Antibody variants against CutA

A glutamate in a surface loop sits at the heart of this site on CutA, the divalent-cation tolerance protein of Enterobacterales. The antibody Fv meets both its side chain and its backbone. All structures and binding changes here are computed predictions, not laboratory observations.

Target: MSDRPVCDVVVILCTAPDESCAQRLAKLLLEMQLAACVTLLPGAQSLYYWEGRLEQQTEVQMLIKSDISHQQALLAHLKHHHPYETPELLVLPVVGGDSDYLTWLNASLR

Starting Fv: VH: QVQLVQSGAEVKKPGASVKVSCKAFGYTFTTRYIHWVRQAPGQGLEWVGWIDPDSGYTNYAQKFQGRVTMTRDTSISTAYMELSRLRSDDTAVYYCARATGLGKDIGIWGQGTMVTVSS VL: DIQMTQSPSSVSASVGDRVTIACRASESVSNYLNWYQQRPGKAPQLLIYAADKLQSGVPSRFSGSGSGTDFTLTINSLQPEDFATYYCQQTWDGLLTFGGGTKLEIK

The two are predicted to dock like this:
Amino acid sequence: MSDRPVCDVVVILCTAPDESCAQRLAKLLLEMQLAACVTLLPGAQSLYYWEGRLEQQTEVQMLIKSDISHQQALLAHLKHHHPYETPELLVLPVVGGDSDYLTWLNASLR
Amino acid sequence: QVQLVQSGAEVKKPGASVKVSCKAFGYTFTTRYIHWVRQAPGQGLEWVGWIDPDSGYTNYAQKFQGRVTMTRDTSISTAYMELSRLRSDDTAVYYCARATGLGKDIGIWGQGTMVTVSS
Amino acid sequence: DIQMTQSPSSVSASVGDRVTIACRASESVSNYLNWYQQRPGKAPQLLIYAADKLQSGVPSRFSGSGSGTDFTLTINSLQPEDFATYYCQQTWDGLLTFGGGTKLEIK
Repeated sequence: MSDRPVCDVVVILCTAPDESCAQRLAKLLLEMQLAACVTLLPGAQSLYYWEGRLEQQTEVQMLIKSDISHQQALLAHLKHHHPYETPELLVLPVVGGDSDYLTWLNASLR
Repeated sequence: QVQLVQSGAEVKKPGASVKVSCKAFGYTFTTRYIHWVRQAPGQGLEWVGWIDPDSGYTNYAQKFQGRVTMTRDTSISTAYMELSRLRSDDTAVYYCARATGLGKDIGIWGQGTMVTVSS
Repeated sequence: DIQMTQSPSSVSASVGDRVTIACRASESVSNYLNWYQQRPGKAPQLLIYAADKLQSGVPSRFSGSGSGTDFTLTINSLQPEDFATYYCQQTWDGLLTFGGGTKLEIK
């Protein structure tokens, strides 16, 4: 077999309205072992058009490290507990990384 | 143009179940949650739960957990709320409703369905 | 769970008055706070979302303010059609919680 195993790690992008909300969502995912690590970047500016107006919001960008096998449950729980019905939920595949870090990440998920 | 139309009034005995329907018009049914809110006579608004019609995923208020079931049939753009083991204090108008934007700001309401529970 | 407390539970006022209604959350809900008007025998109607944003078609005499735990709905220059019950509602935690309502009676 010439198939090379690809990294099954994903980073999920999700924004929260403030750090308290971001921390609540992060703790939920970590307690359920759906994410190995959640990095919170406060001070994000989200600009978009909505109903013809340019909107600007200060938000917290969440970087959620997980894997493909937990992805569906993770997205569902974010959807369940997020204040928006259509929250920003983007899945970025990780194409590689440090093997020790990736091993730790996978071992942190159930 | 966007409209939610509910089934008609129901009279039930204690211990029975009721199933209220909510048909959506004028938008793609699977793109927004359907919320259920009730109001007992002379009382305030009480959120019962929501269903995501795309996935069928539900979220119920704790008070109704174990007694309420929310379902949908996407082929006819219809959501349902079933409440079991009815008691007299379940007498209320039951509304289905939808958000207008991306949050849970409920701007589109059905006409309401009166459910009366009496012996 | 997040609890929402409205005050006062009822208020009487005259046409032309300025009325304020308060809503308090048991924990921060950021700006995820809505206001609804319900006229007798009718379904509720959304007035304000995101604490201070006016829903389309709502008269400019209505305004909202606040963030976190303390919120206010203000009606400037009260009109006869403003006789109704007003509810606040949080959407912060993925659940929806309404306040107990404030009944506005016009003298």

H: and L: mark the antibody's heavy and light chains, and target residues have no prefix. Numbering is sequential along each chain rather than by an antibody scheme.

The glutamate, E85, touches H:Y33, H:H35, H:L102 and H:K104. Nearby, CDR-H2 covers the helical residues K79 and H80, while the light chain spans P83, Y84 and the stretch from P17 to R24. Each round modifies the baseline, meaning the best design so far, and is compared with it.

1. H:K104→H with L:Y49→I makes predicted affinity fall sharply. The CDR-H3 lysine hydrogen-bonds to the backbone of H82 and Y84 and lies against E85, whereas the framework tyrosine has no lasting target contact. The variant cannot be placed reliably. Histidine probably lacks the reach and steady charge to replace lysine, though the two swaps are not separated.

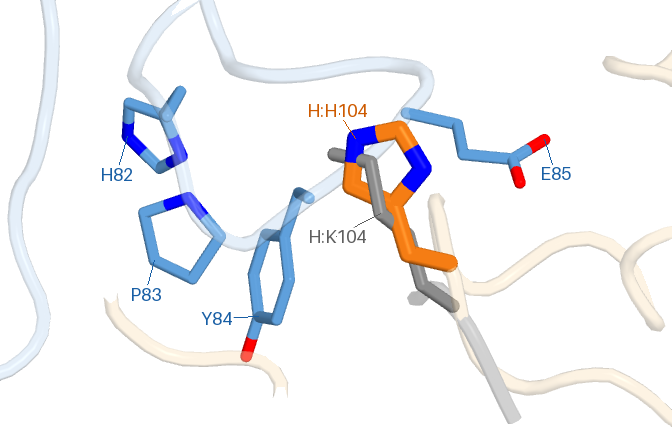
H:K104→H laid onto the baseline pose near H82, P83, Y84 and E85, with the old side chain gray, the new one orange and target residues blue. Each close-up shows one of several predicted models, with close polar atoms joined by dashes; the description keeps to bonds found in a majority of the models.

2. Pairing H:Y57→L with H:K104→N also brings a steep fall in predicted affinity. In the baseline, the CDR-H2 tyrosine rests on H80, but the variant's pose is too uncertain to read. Short, neutral asparagine is unlikely to reproduce lysine's backbone bonds, and losing the aromatic ring may add to the cost.

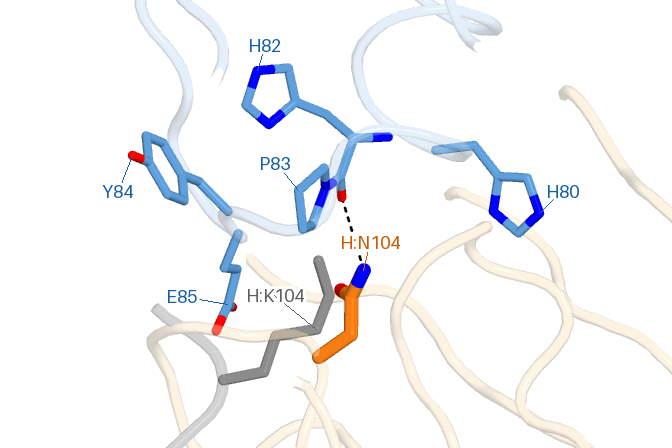
H:K104→N beside H80, H82, P83, Y84 and E85.

3. With H:W50→T and H:G101→F, predicted affinity drops far below the baseline. The first swap removes a broad CDR-H2 ring from H80. The second adds bulk where CDR-H3 just grazes the target's own W50. No dependable pose emerges, so lost packing and a crowded loop both remain possible explanations.

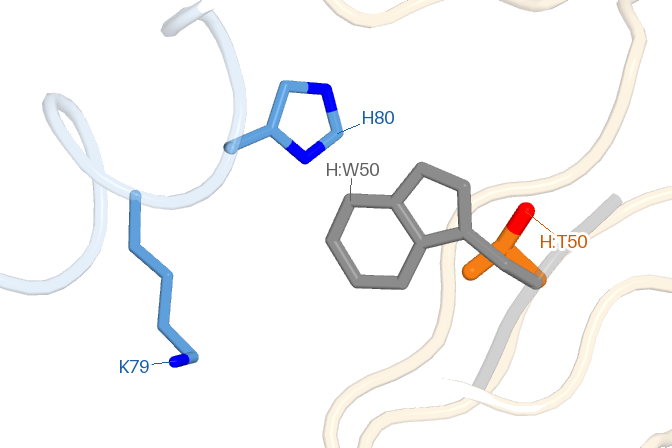
H:W50→T laid onto the baseline pose near K79 and H80.

4. H:L102→R and L:W92→Y raise predicted affinity greatly, and both enter the baseline. The CDR-H3 leucine offered a main-chain hydrogen bond to the E85 backbone. Arginine keeps it, packs against Y48, W50 and Y84, hydrogen-bonds to Y48 and forms a salt bridge with E59. Its flat, cationic tip suits aromatic rings bordered by an acid. In CDR-L3, tyrosine retains the C21 contact and its own backbone's bond to R24, while trading packing on D18 for R24. The arginine's gains look larger, but the credit belongs to the pair.

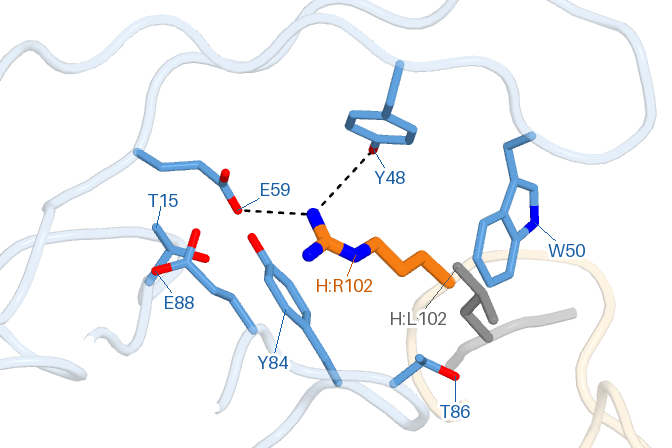
H:L102→R among target residues including Y48, W50, E59 and Y84.

5. H:G103→R lifts predicted affinity again and is carried forward. Glycine at this CDR-H3 position skims P83 and E85, and arginine only brushes P83. Elsewhere H:W50 gains packing on K79, while H:R32 leaves target W50, H:Y33 loses a bond to the E85 backbone, and the H:R102 salt bridge to E59 disappears. These contacts do not readily explain the gain.

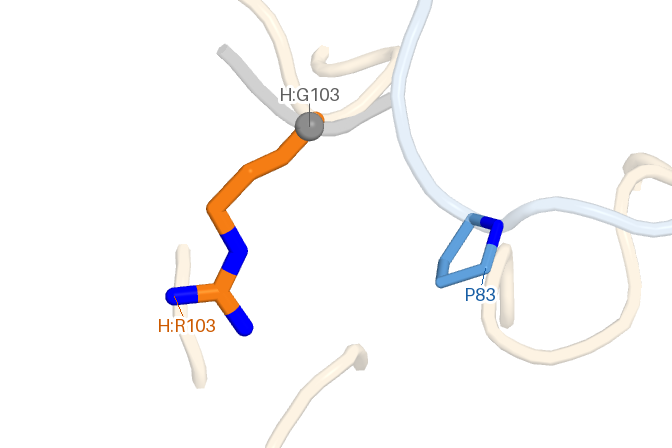
H:G103→R next to P83.

6. After H:R102→W, predicted affinity falls. In the current baseline, arginine packs against Y84 and makes the main-chain bond to E85. Tryptophan preserves both and adds W50 and Q57. Meanwhile H:R32 returns to target W50 and L:Y92 loses its packing on D18. Since wider contact does not help, arginine's charge or flexibility may matter more than hydrophobic area.

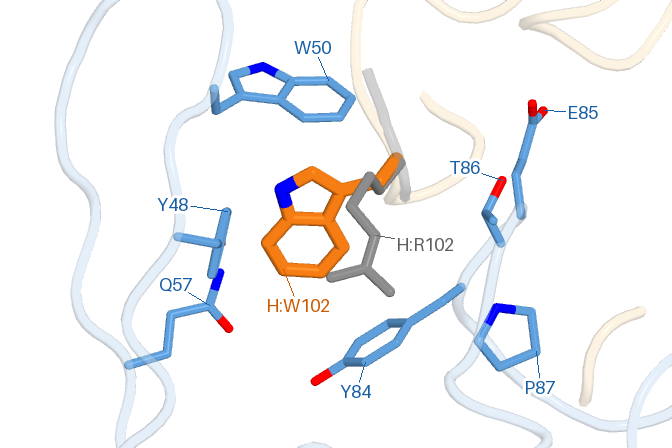
H:R102→W with target neighbours including W50, Q57, Y84 and E85.

7. The swaps H:A99→K and L:T91→F send predicted affinity steeply down. Both original residues are small and make only glancing contact, the CDR-H3 alanine with E85 and the CDR-L3 threonine with P83. A lysine near E85 looks attractive on charge alone, but there may be too little room for one or both replacements. The variant gives no trustworthy pose to check this against.

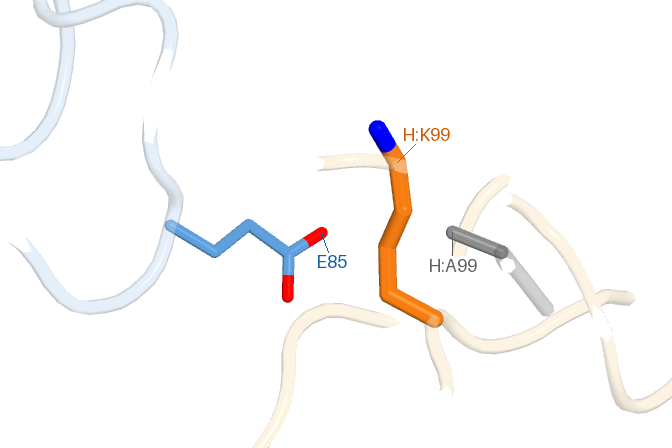
H:A99→K near E85.

8. Combining H:Y33→F with H:K104→R lowers predicted affinity. In CDR-H1, phenylalanine touches K79 and E85 but lacks the hydroxyl for tyrosine's bonds to K79 and the T86 backbone. Arginine keeps lysine's contacts and adds a bond to the K79 backbone, yet H:W50, H:D52 and H:Y57 all stop packing against K79. A looser fit around K79 is a plausible cause, and either swap could produce it.

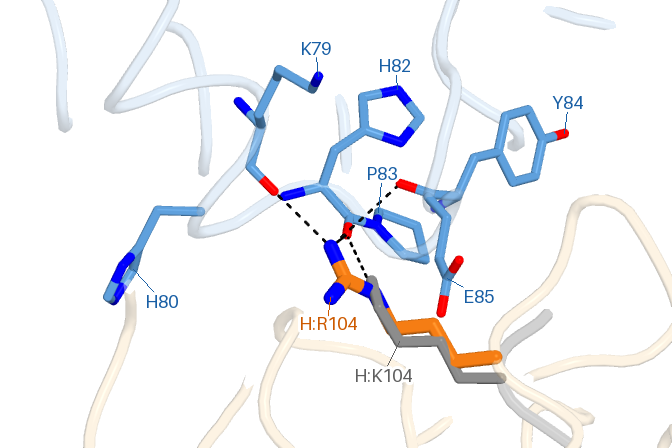
H:K104→R alongside K79, H80 and the loop from H82 to E85.

9. L:T91→I, on its own, reduces predicted affinity. Like threonine, isoleucine scarcely reaches P83. Contacts actually appear elsewhere, between H:R32 and target W50, H:R102 and E59, and H:R103 and Y84, so they do not account for the loss. A small polar residue may simply fit better within the antibody here.

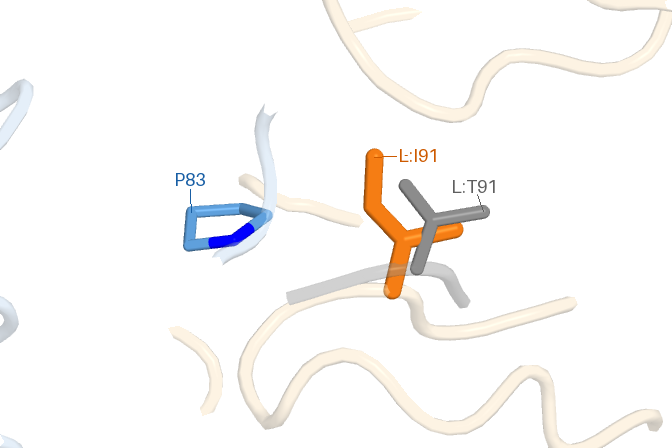
L:T91→I beside P83.

10. H:A99→Y plus H:R102→V produces a large fall in predicted affinity. Valine holds the main-chain bond to E85 and touches W50 and Y84. The new tyrosine presses against E85, which loses its hydrogen bond to H:H35 and its packing with H:Y33, though it gains a salt bridge to H:R32. Together with round 7, this suggests that bulk at H:99 disturbs the glutamate's setting, although neither round isolates that swap.

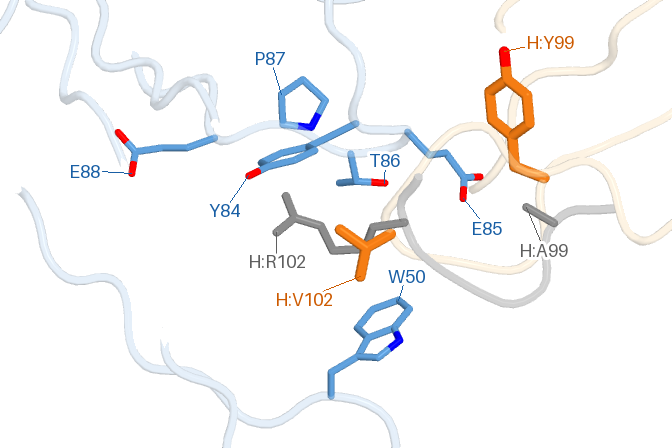
H:R102→V and H:A99→Y with target W50 and the stretch from Y84 to E88.

11. When H:R102→V accompanies L:G94→T, predicted affinity falls. Valine keeps the main-chain bond but lies against Y48 and W50 rather than Y84. In CDR-L3, threonine settles on H81, where glycine lightly skirted H80 through P83. New hydrogen bonds form to H80 and target W50, but K79 loses its bond to H:Y33 and its packing with H:W50 and H:D52. As in round 8, weaker contact with K79 may outweigh the additions.

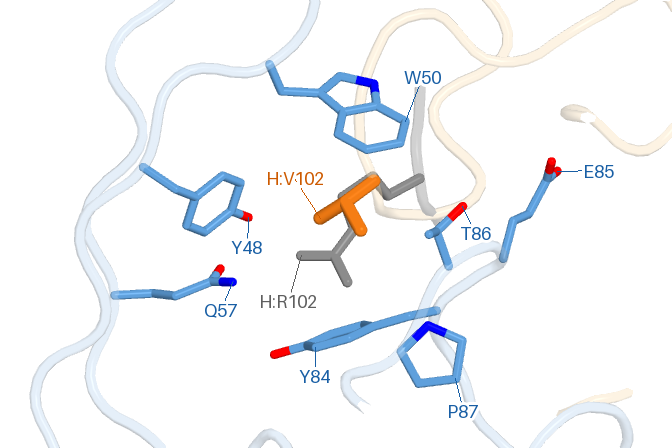
H:R102→V amid target residues including Y48, W50, Y84 and E85.

12. With H:Y57→I and L:Y32→F, predicted affinity rises, and the pair joins the baseline. Isoleucine takes over tyrosine's packing on K79. The CDR-L1 phenylalanine keeps P17 and P83 and adds Y84, which H:R103 now contacts too. Neither tyrosine was hydrogen-bonding to the target, so nonpolar replacements may better suit the lysine's aliphatic stem and the proline-rich patch. Their separate contributions are unknown.

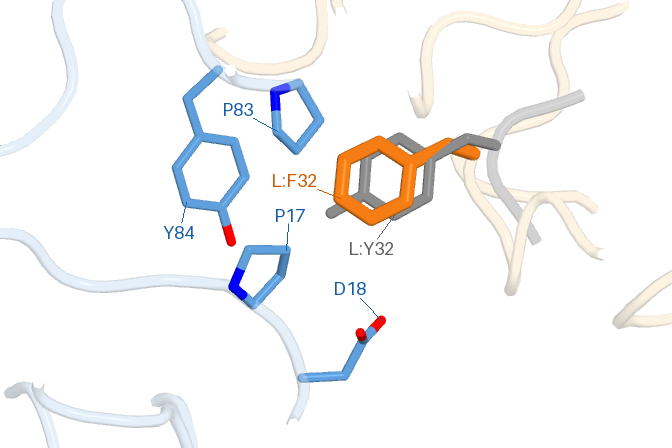
L:Y32→F facing P17, D18, P83 and Y84.

13. H:I106→L leaves predicted affinity about level, and the baseline stands. Neither isomer makes a persistent target contact from this CDR-H3 position. H:R103 loses its packing on Y84, which suggests that this contact contributes little.

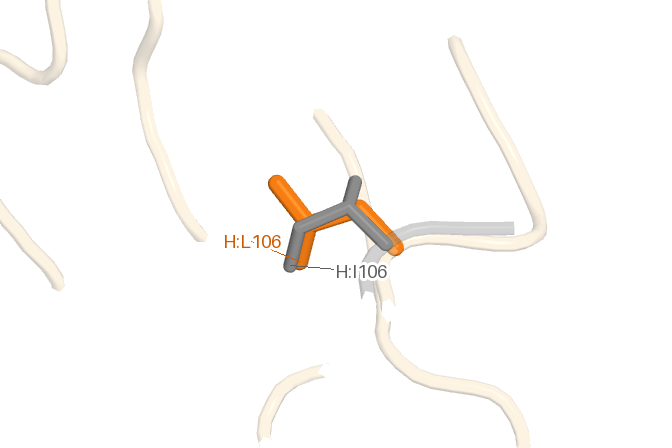
H:I106→L, with no target residue close enough to draw.

14. Following H:D54→N, predicted affinity is essentially unchanged, so aspartate stays. Neither side chain engages the target steadily from this part of CDR-H2, which is consistent with the charge mattering little.

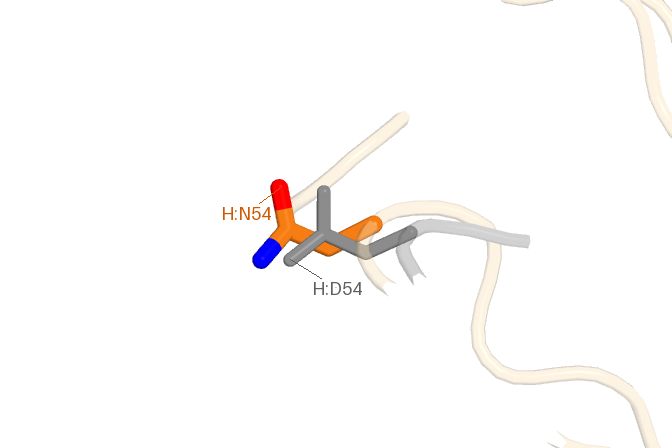
H:D54→N, with no target residue within drawing range.

15. H:Y33→F together with L:Y92→D cuts predicted affinity severely. Phenylalanine again gives up the hydrogen bond to K79. Aspartate keeps its backbone bond to R24 and adds a salt bridge there, but forfeits tyrosine's packing on D18 and C21 and its hydrogen bonds to D18 and the C21 backbone. The new ion pair apparently cannot repay the combined losses, and a negative charge near D18 may be unfavorable as well.

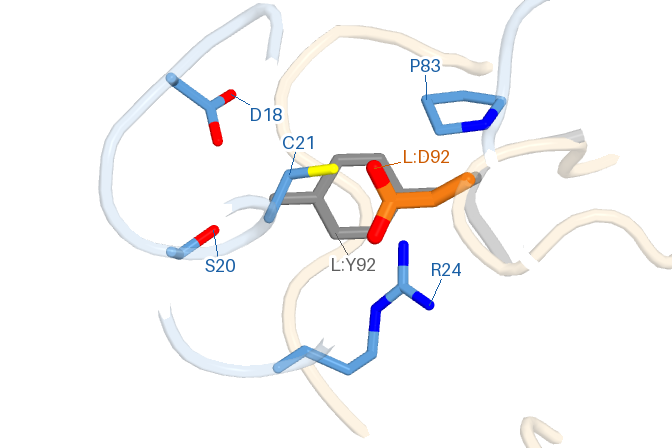
L:Y92→D near D18, S20, C21, R24 and P83.

The best design overall is the baseline from round 12, whose predicted affinity is far above that of the start. It carries H:Y57→I, H:L102→R, H:G103→R, L:Y32→F and L:W92→Y, and its interface is modelled with confidence.

Final Fv: VH: QVQLVQSGAEVKKPGASVKVSCKAFGYTFTTRYIHWVRQAPGQGLEWVGWIDPDSGITNYAQKFQGRVTMTRDTSISTAYMELSRLRSDDTAVYYCARATGRRKDIGIWGQGTMVTVSS VL: DIQMTQSPSSVSASVGDRVTIACRASESVSNFLNWYQQRPGKAPQLLIYAADKLQSGVPSRFSGSGSGTDFTLTINSLQPEDFATYYCQQTYDGLLTFGGGTKLEIK

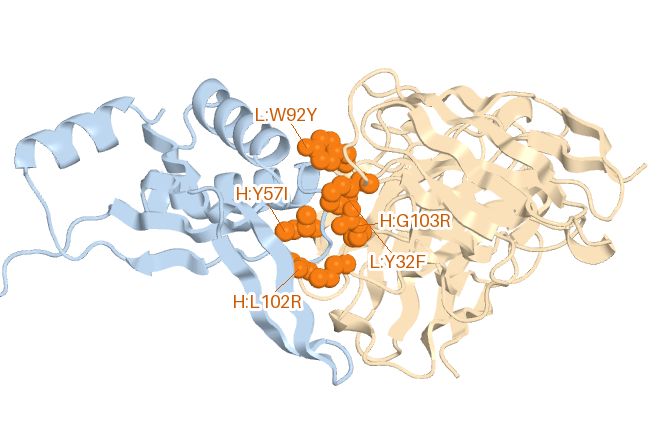
The whole final complex, with the target pale blue, the binder pale orange and side chains that differ from the start as orange spheres.

Against this target, the predictions favor a binder that holds the loop from H82 to E85 through hydrogen bonds. H:K104 bonds to the loop's backbone, while H:Y33, H:H35 and the main chain of H:102 engage E85. Arginine is the preferred side chain among those tried at H:102, beside target W50 and Y84. It also beats glycine at H:103, for less clear reasons.

Around K79 and H80, the favored arrangement combines the H:Y33 hydroxyl and the H:D52 salt bridge with packing from H:W50, H:I57 and H:N59. On the light chain, it places a nonpolar ring at L:32 against P17, P83 and Y84, and a tyrosine at L:92 that both packs and hydrogen-bonds at D18 and C21.

The predictions argue against enlarging H:A99 or L:T91, shortening H:K104, putting a hydrophobic residue at H:102, or sacrificing contacts with K79 to gain others. Many of these preferences rest on paired swaps, so they are firmest at H:102, H:103 and L:91, where a single swap was tested alone.